Target, a Ham1 family protein from Bacillota: MDILVGTTNRNKVLSVESYLKGYAVNILTPDDLGLQVQIDENGKTPIENAKIKALAYYRASHIPTVAFDSGLYFLDLDDEDVRQPKTHVRRVHGKTLSDEEMIAYYGKLASQFEGRLLAAYRNGCCVVYDEKHIYTYMDNKETARAFAFYLCDKPHKLRTPGWPLDSISIDARSMKYFHDLEKDGDDVSRENSEPKEDAQQLHDYAFLRSFCIKAFHLQ

Starting minibinder: MLVSLVGKYPQGDLEAIQRARRRARERARAADATAAIQIQLPPGLPDDNPDPNVLVRVRVRIESPD

Structure prediction before any mutation:
């Protein structure tokens, strides 16, 4: 069975390959097909954007297609609370915020929660099997809580361009700023010896894998 | 609740990202625990951004069943 992964992100392709290992599938990418599809991702939710992408690639290829998106949610608020950023983390009230504007905006929101605004990114996924069989998935709050963090109202002194929220993000377990937890990528990766093979089961991986198997009608 | 790690990698460095994933799983196995791994792009970039030089964050959590 041919399956199209509707993304240019190679890490997502590797994830789908891992999910469907052992099934009789041939995993294709837009590059494998020479597809260049224009996609206006103007949806507010991860599911909406994942669906926009999956439909666009499905209609261009006629191959069952999977696509993904993610969004930032405040876990103690209703999902439809007007304060939820969802997929518009940098875009607020129609304006694209600078890094310093984002720190100020989200810091002010956090102050309404005594400097501890519980947040997490949630994954959305869509499979278009065909025009009549479209399936969606989104991380529930329990799944998302595994990677929850606090936004706070007292910024760290450090700034990393493109990562403004790191200055106000606190790991909920250690209570340390992300800046204080951050490791050099070389240091983290060098500690590994060459393992033989690992089809590691992740918490969110188990739900996404099960969703993909069902949505592609793979047992 | 045993280990929290945060690291950034070029998203085109697939080997480094996969090594970080394998290391997290090995640590979890050694502690009879589970590993959860999340990869994030910078806020405001599309989830399918193709630029291999963009840094992605890898967050790792290793926690016991209780």
């Amino acid at each position: 069975m041919d399956i199209l992964v509707g993304t240019t992100n190679r890490n997502k392709v590797l994830s789908v390959e891992s999910y469907l290992k052992g099934y009789a599938v041939n995993i294709l990418t837009p590059d494998d097909l020479g597809l260049q599809v224009q996609i206006d991702e103007n949806g507010k939710t991860p599911i909406e954007n994942a669906k926009i992408k999956a439909l666009a690639y499905y209609r261009a290829s006629h191959i069952p297609t999977v696509a993904f998106d993610s969004g930032l949610y405040f876990l103690d608020l209703d999902d439809e609370d007007v304060r939820q950023p969802k997929t518009h983390v940098r875009r607020v009230h129609g304006k694209t915020l600078s890094d310093e504007e984002m720190i100020a905006y989200y810091g002010k929101l956090a102050s309404q929660f005594e400097g501890r605004l519980l947040a997490a990114y949630r994954n959305g996924c869509c499979v278009v099997y065909d025009e009549k069989h479209i399936y969606t998935y989104m991380d529930n709050k329990e799944t998302a809580r595994a990677f929850a963090f606090y936004l706070c109202d007292k910024p760290h002194k450090l700034r990393t361009p493109g990562w403004p929220l790191d200055s106000i993000s606190i790991d909920a377990r250690s209570m340390k700023y992300f800046h204080d937890l951050e490791k050099d990528g070389d240091d983290v990766s060098r500690e590994n010896s060459e393992p033989k093979e690992d089809a590691q089961q992740l918490h969110d991986y188990a739900f996404l894998r099960s969703f993909c198997i069902k949505a592609f009608h793979l047992q | 609740m045993l280990v929290s790690l945060v690291g950034k990698y070029p998203q085109g460095d697939l080997e480094a990202i996969q090594r970080a994933r394998r290391r997290a799983r090995e640590r979890a196995r050694a502690a009879d625990a589970t590993a959860a791994i999340q990869i994030q792009l910078p806020p405001g970039l599309p989830d399918d951004n193709p630029d291999p030089n963009v840094l992605v964050r890898v967050r790792v959590r290793i926690e016991s069943p209780d």

All structures and binding outcomes here were estimated by computation, and none has been measured.

## Mutant 1: L41F, P42D

Both mutations fell in a binder loop, where L41 grazed target N9 and W163, and P42 rested against W163. The mutant scored far below the starting design, which remained the incumbent. No reliable pose emerged. Replacing a rigid proline with a charge beside tryptophan may have been costly, though F41 could have contributed.

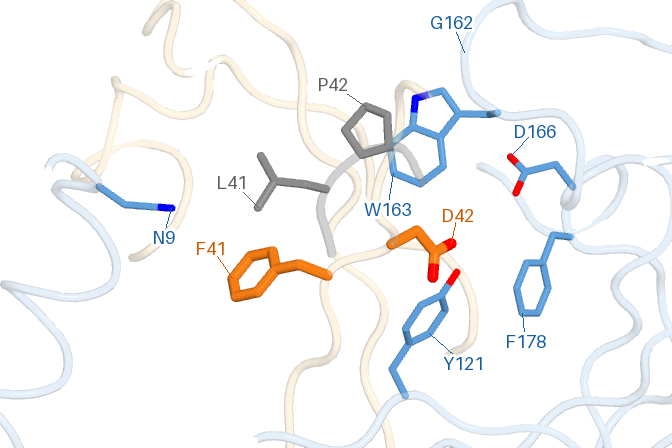
L41F and P42D overlaid on the earlier pose, with old side chains gray, new ones orange and target residues, including N9 and W163, blue. Dashes in these pictures mark polar contacts in a single prediction; a bond that most other predictions lack is treated as absent in the text.

## Mutant 2: A35L, R61S

On binder strand 2, A35 brushed target L202 and H203. On strand 3, R61 contacted target A146 and F147 but lay near positively charged R173. Predicted affinity was higher, making this the incumbent. S61 kept the packing and a hydrogen bond to the target A146 backbone, and added one to R173. L35 made little contact, while binder R25 gained a salt bridge to target D204. Relieved repulsion was a plausible, unisolated cause.

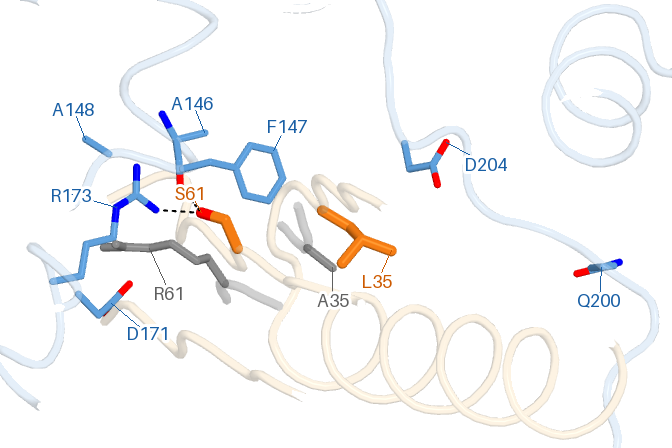
R61S and A35L, with target A146, F147, R173 and D204.

## Mutant 3: Q40W, P42I

Binder Q40, on strand 2, lay against target Y121 and shared W163 with the loop's P42. The calculation strongly disfavored the pair and could not place the binder confidently. Crowding by tryptophan or loss of the proline's shape could have been responsible.

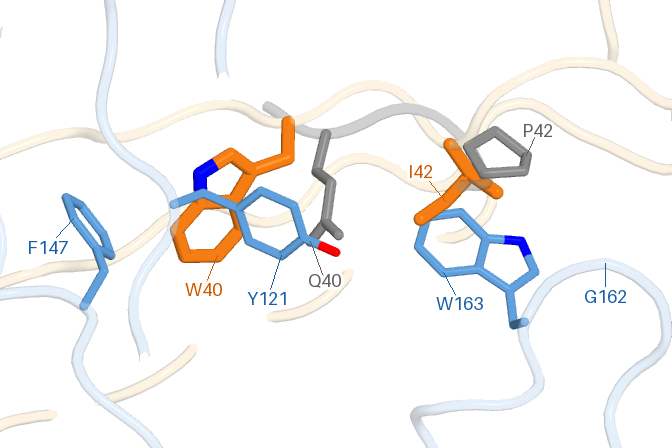
Q40W and P42I overlaid on the earlier pose, with target Y121 and W163.

## Mutant 4: P42G, R57L

Binder P42 touched target W163, while R57, on strand 3, contacted target W163 and F178 and formed salt bridges with D166 and E182. The mutations were predicted to weaken binding greatly. No dependable complex resulted; glycine probably loosened the loop, and leucine could not pair with acids.

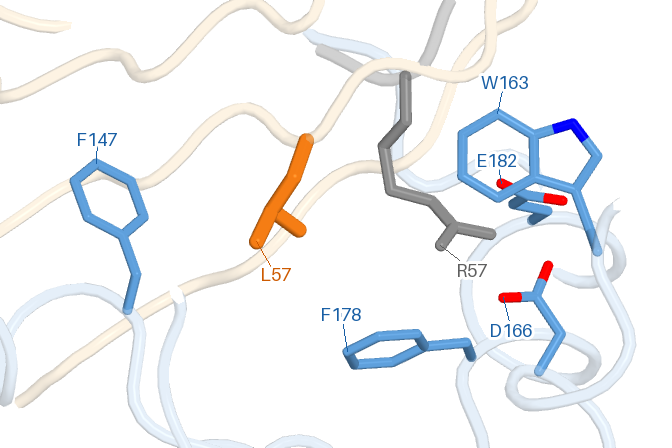
R57L overlaid on the earlier pose, with target W163, D166, F178 and E182.

## Mutant 5: S4N, R57K

On binder strand 1, S4 hydrogen-bonded to target D171; R57 engaged target W163, F178, D166 and E182. The mutant scored level with the incumbent and was not kept. N4 lay against target D171 and R173, and K57 retained W163 and the D166 salt bridge, suggesting that lysine could cover much of arginine's role.

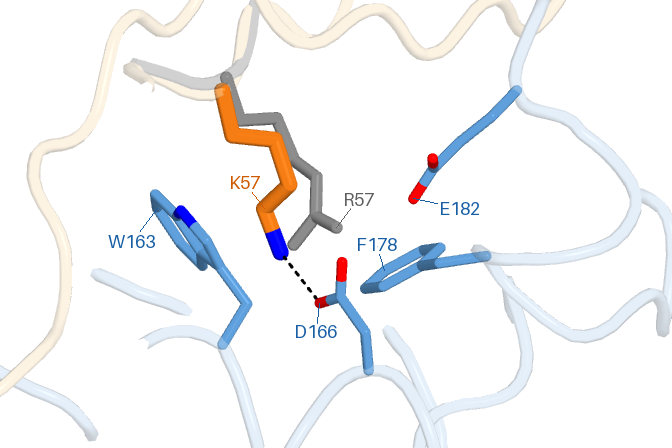
R57K, with target W163, D166, F178 and E182.

## Mutant 6: R23K, L35R

R23, on the binder helix, grazed target S189, and L35 skimmed target H203 and D204. Predicted affinity was lower. K23 brushed target D186 and R35 paired with D204, but binder S61 lost its hydrogen bond to target R173, perhaps offsetting the new salt bridge.

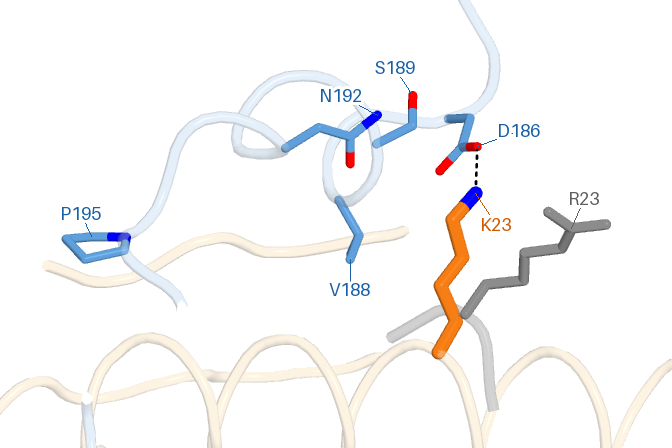
R23K, with target D186 and S189.

## Mutant 7: I17N, Q40L

The binder's helical I17 just reached target N11, and Q40 met target Y121 and W163. Together the mutations were predicted to be harmful. N17 hydrogen-bonded to target N11, but L40 kept only Y121, and the salt bridge from binder R21 to target D204 disappeared. Such losses may have outweighed the gains.

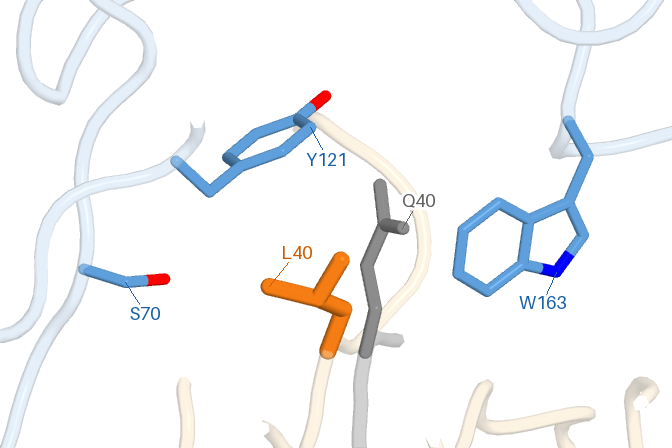
Q40L, with target S70, Y121 and W163.

## Mutant 8: L35K, P43Y

Binder L35 made only glancing contacts, whereas loop residue P43 nestled against target V89 and M102, its backbone hydrogen-bonded to R90. This mutant scored far below the incumbent. Its pose was uncertain, but tyrosine may have been too bulky for the proline's niche.

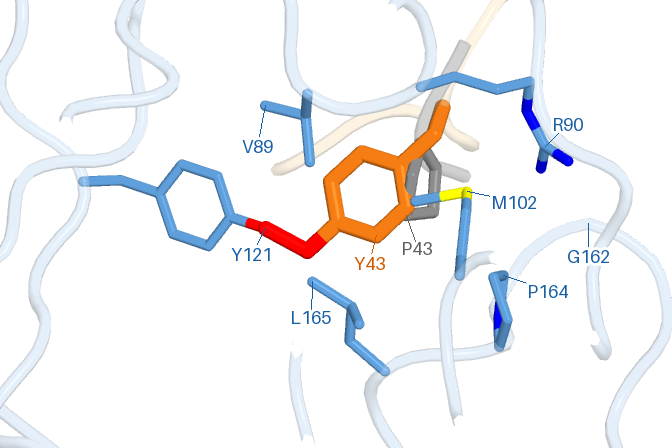
P43Y, with target V89, R90 and M102.

## Mutant 9: A36Q, S61L

Binder A36, on strand 2, touched target F147. S61 also met F147 and hydrogen-bonded to target A146 and R173. The calculation favored the mutant, which became the incumbent. Q36 stayed on target F147, and L61 lay against A146 and F147 without either hydrogen bond. The binder L55 backbone gained a bond to target W163. Fuller coverage of the nonpolar patch may have helped, though neither mutation was tested alone.

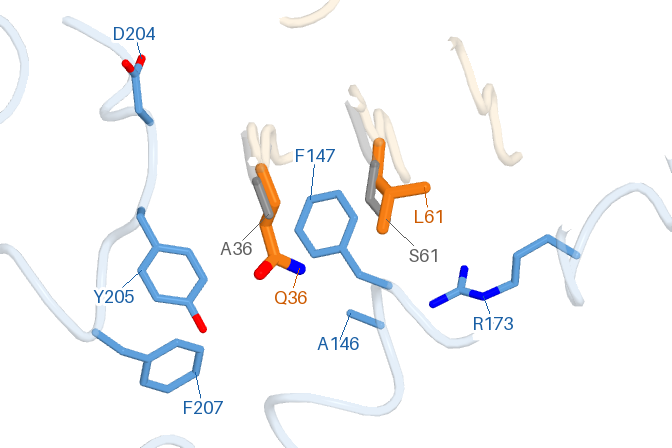
S61L and A36Q, with target A146, F147, R173 and Y205.

## Mutant 10: L2F, K8E

On binder strand 1, L2 leaned on target R173, while K8 contacted target T160 and W163 and formed salt bridges with D166 and E182. The pair was predicted to weaken binding. F2 kept its partner, but E8 had no stable contact, probably because the target's acids repelled it.

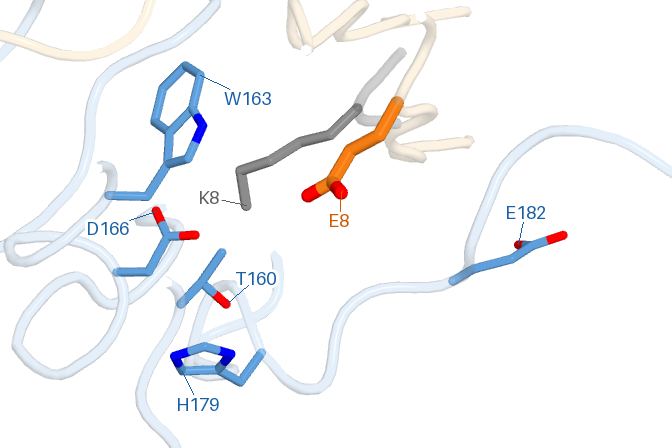
K8E, with target T160, W163, D166 and E182.

## Mutant 11: R21K, E26D

On the binder helix, R21 paired with target D204 and E26 touched target P195. Predicted affinity was essentially unchanged, and the incumbent stayed. K21 preserved the salt bridge, while the shorter D26 lost a contact that apparently mattered little.

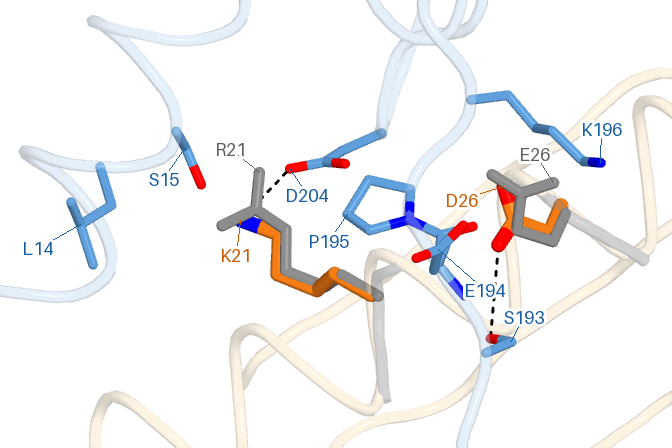
R21K and E26D, with target P195 and D204.

## Mutant 12: P43V, L55H

Binder P43 sat against target V89 and W163 and hydrogen-bonded to R90; the backbone of L55, on strand 3, bonded to target W163. The mutations were predicted to be very harmful. V43 contacted target V89, R90, M102 and G162, whereas H55 only grazed W163, and binder D47 lay near the like charge of target D69. Valine's contacts did not explain the drop; altered loop geometry or the lost L55 bond might have.

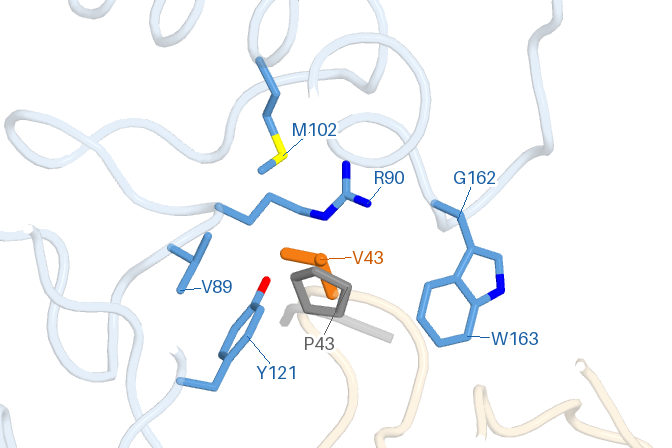
P43V, with target V89, R90, M102 and G162.

## Mutant 13: V6S, L41D

Binder V6, on strand 1, rested on target F178, L181 and E182, and L41 brushed target N9 and W163. The changes were predicted to be harmless but brought no gain and were dropped. S6 traded target F178 for a hydrogen bond to E182, perhaps an even exchange. D41 remained peripheral.

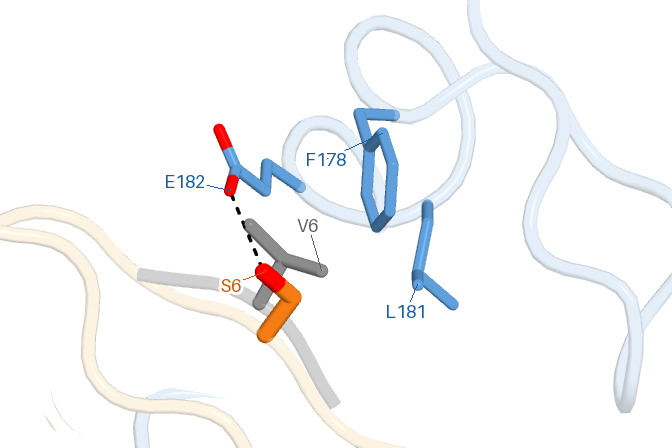
V6S, with target F178, L181 and E182.

## Mutant 14: R29E, L41M

The binder's helical R29 scarcely reached target L202, and L41 skimmed target N9 and W163. The mutant scored above the incumbent and replaced it. Both new side chains still made little contact, so the benefit was probably indirect: binder R23 gained a salt bridge to target E191, Q38 a hydrogen bond to the target Y121 backbone, and I39 contact with target N11.

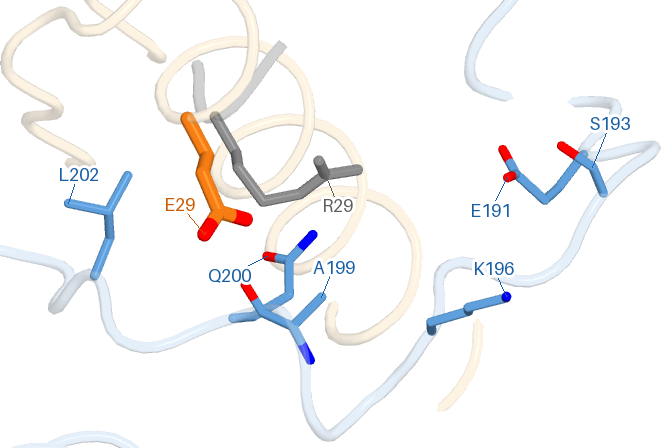
R29E, with target A199, Q200 and L202.

## Mutant 15: K8E, I39V

Binder K8 bridged target D166 and E182, and I39, on strand 2, touched target N11. The calculation disfavored the pair. The pose shifted, E8 lay near target D166, and V39 lost steady contact. Charge repulsion was a likely contributor, consistent with the earlier K8E mutant.

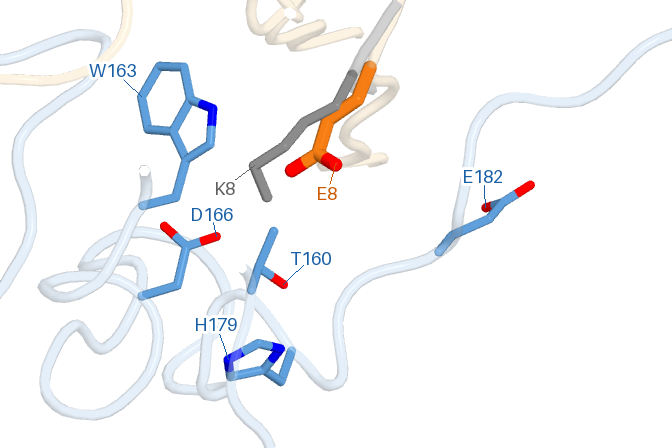
K8E, with target W163, D166 and E182.

## What the predictions favored

Mutant 14 was the best design. It carried R29E, A35L, A36Q, L41M and R61L, scored far above the start and had a confidently predicted interface.

Final sequence: MLVSLVGKYPQGDLEAIQRARRRARERAEAADATLQIQIQMPPGLPDDNPDPNVLVRVRVLIESPD

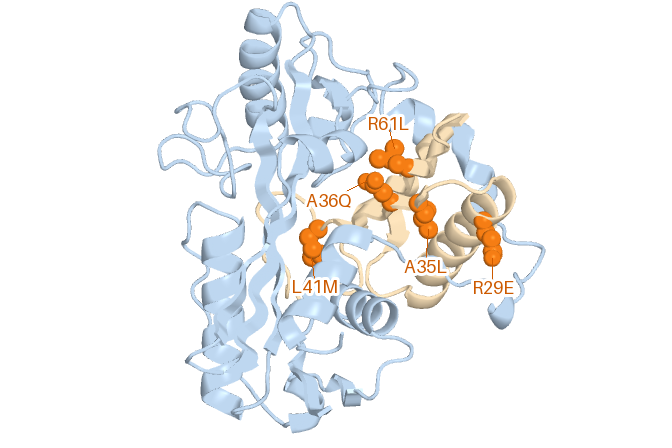
The final complex, with the target pale blue, the binder pale orange and side chains differing from the start as orange spheres.

Because mutations came in pairs, preferences at single positions remained inferences. The predictions favored binder prolines at 42 and 43, against target W163, V89 and M102; every mutant replacing either scored far lower. They also favored positive side chains facing the target's acids: lysine at 8 for D166 and E182, arginine or lysine at 57 for D166, and either at 21 for D204. Binder R59 paired with target D171 but was never varied.

Near target F147 and R173, the favored binder combination was glutamine at 36 with an uncharged residue at 61, leucine in the best design. Binder position 40 was best left as glutamine against target Y121, while 4, 6, 26 and 41 tolerated some change. The calculations argued against acid at binder position 8, large nonpolar residues at 40 and, above all, losing the loop prolines.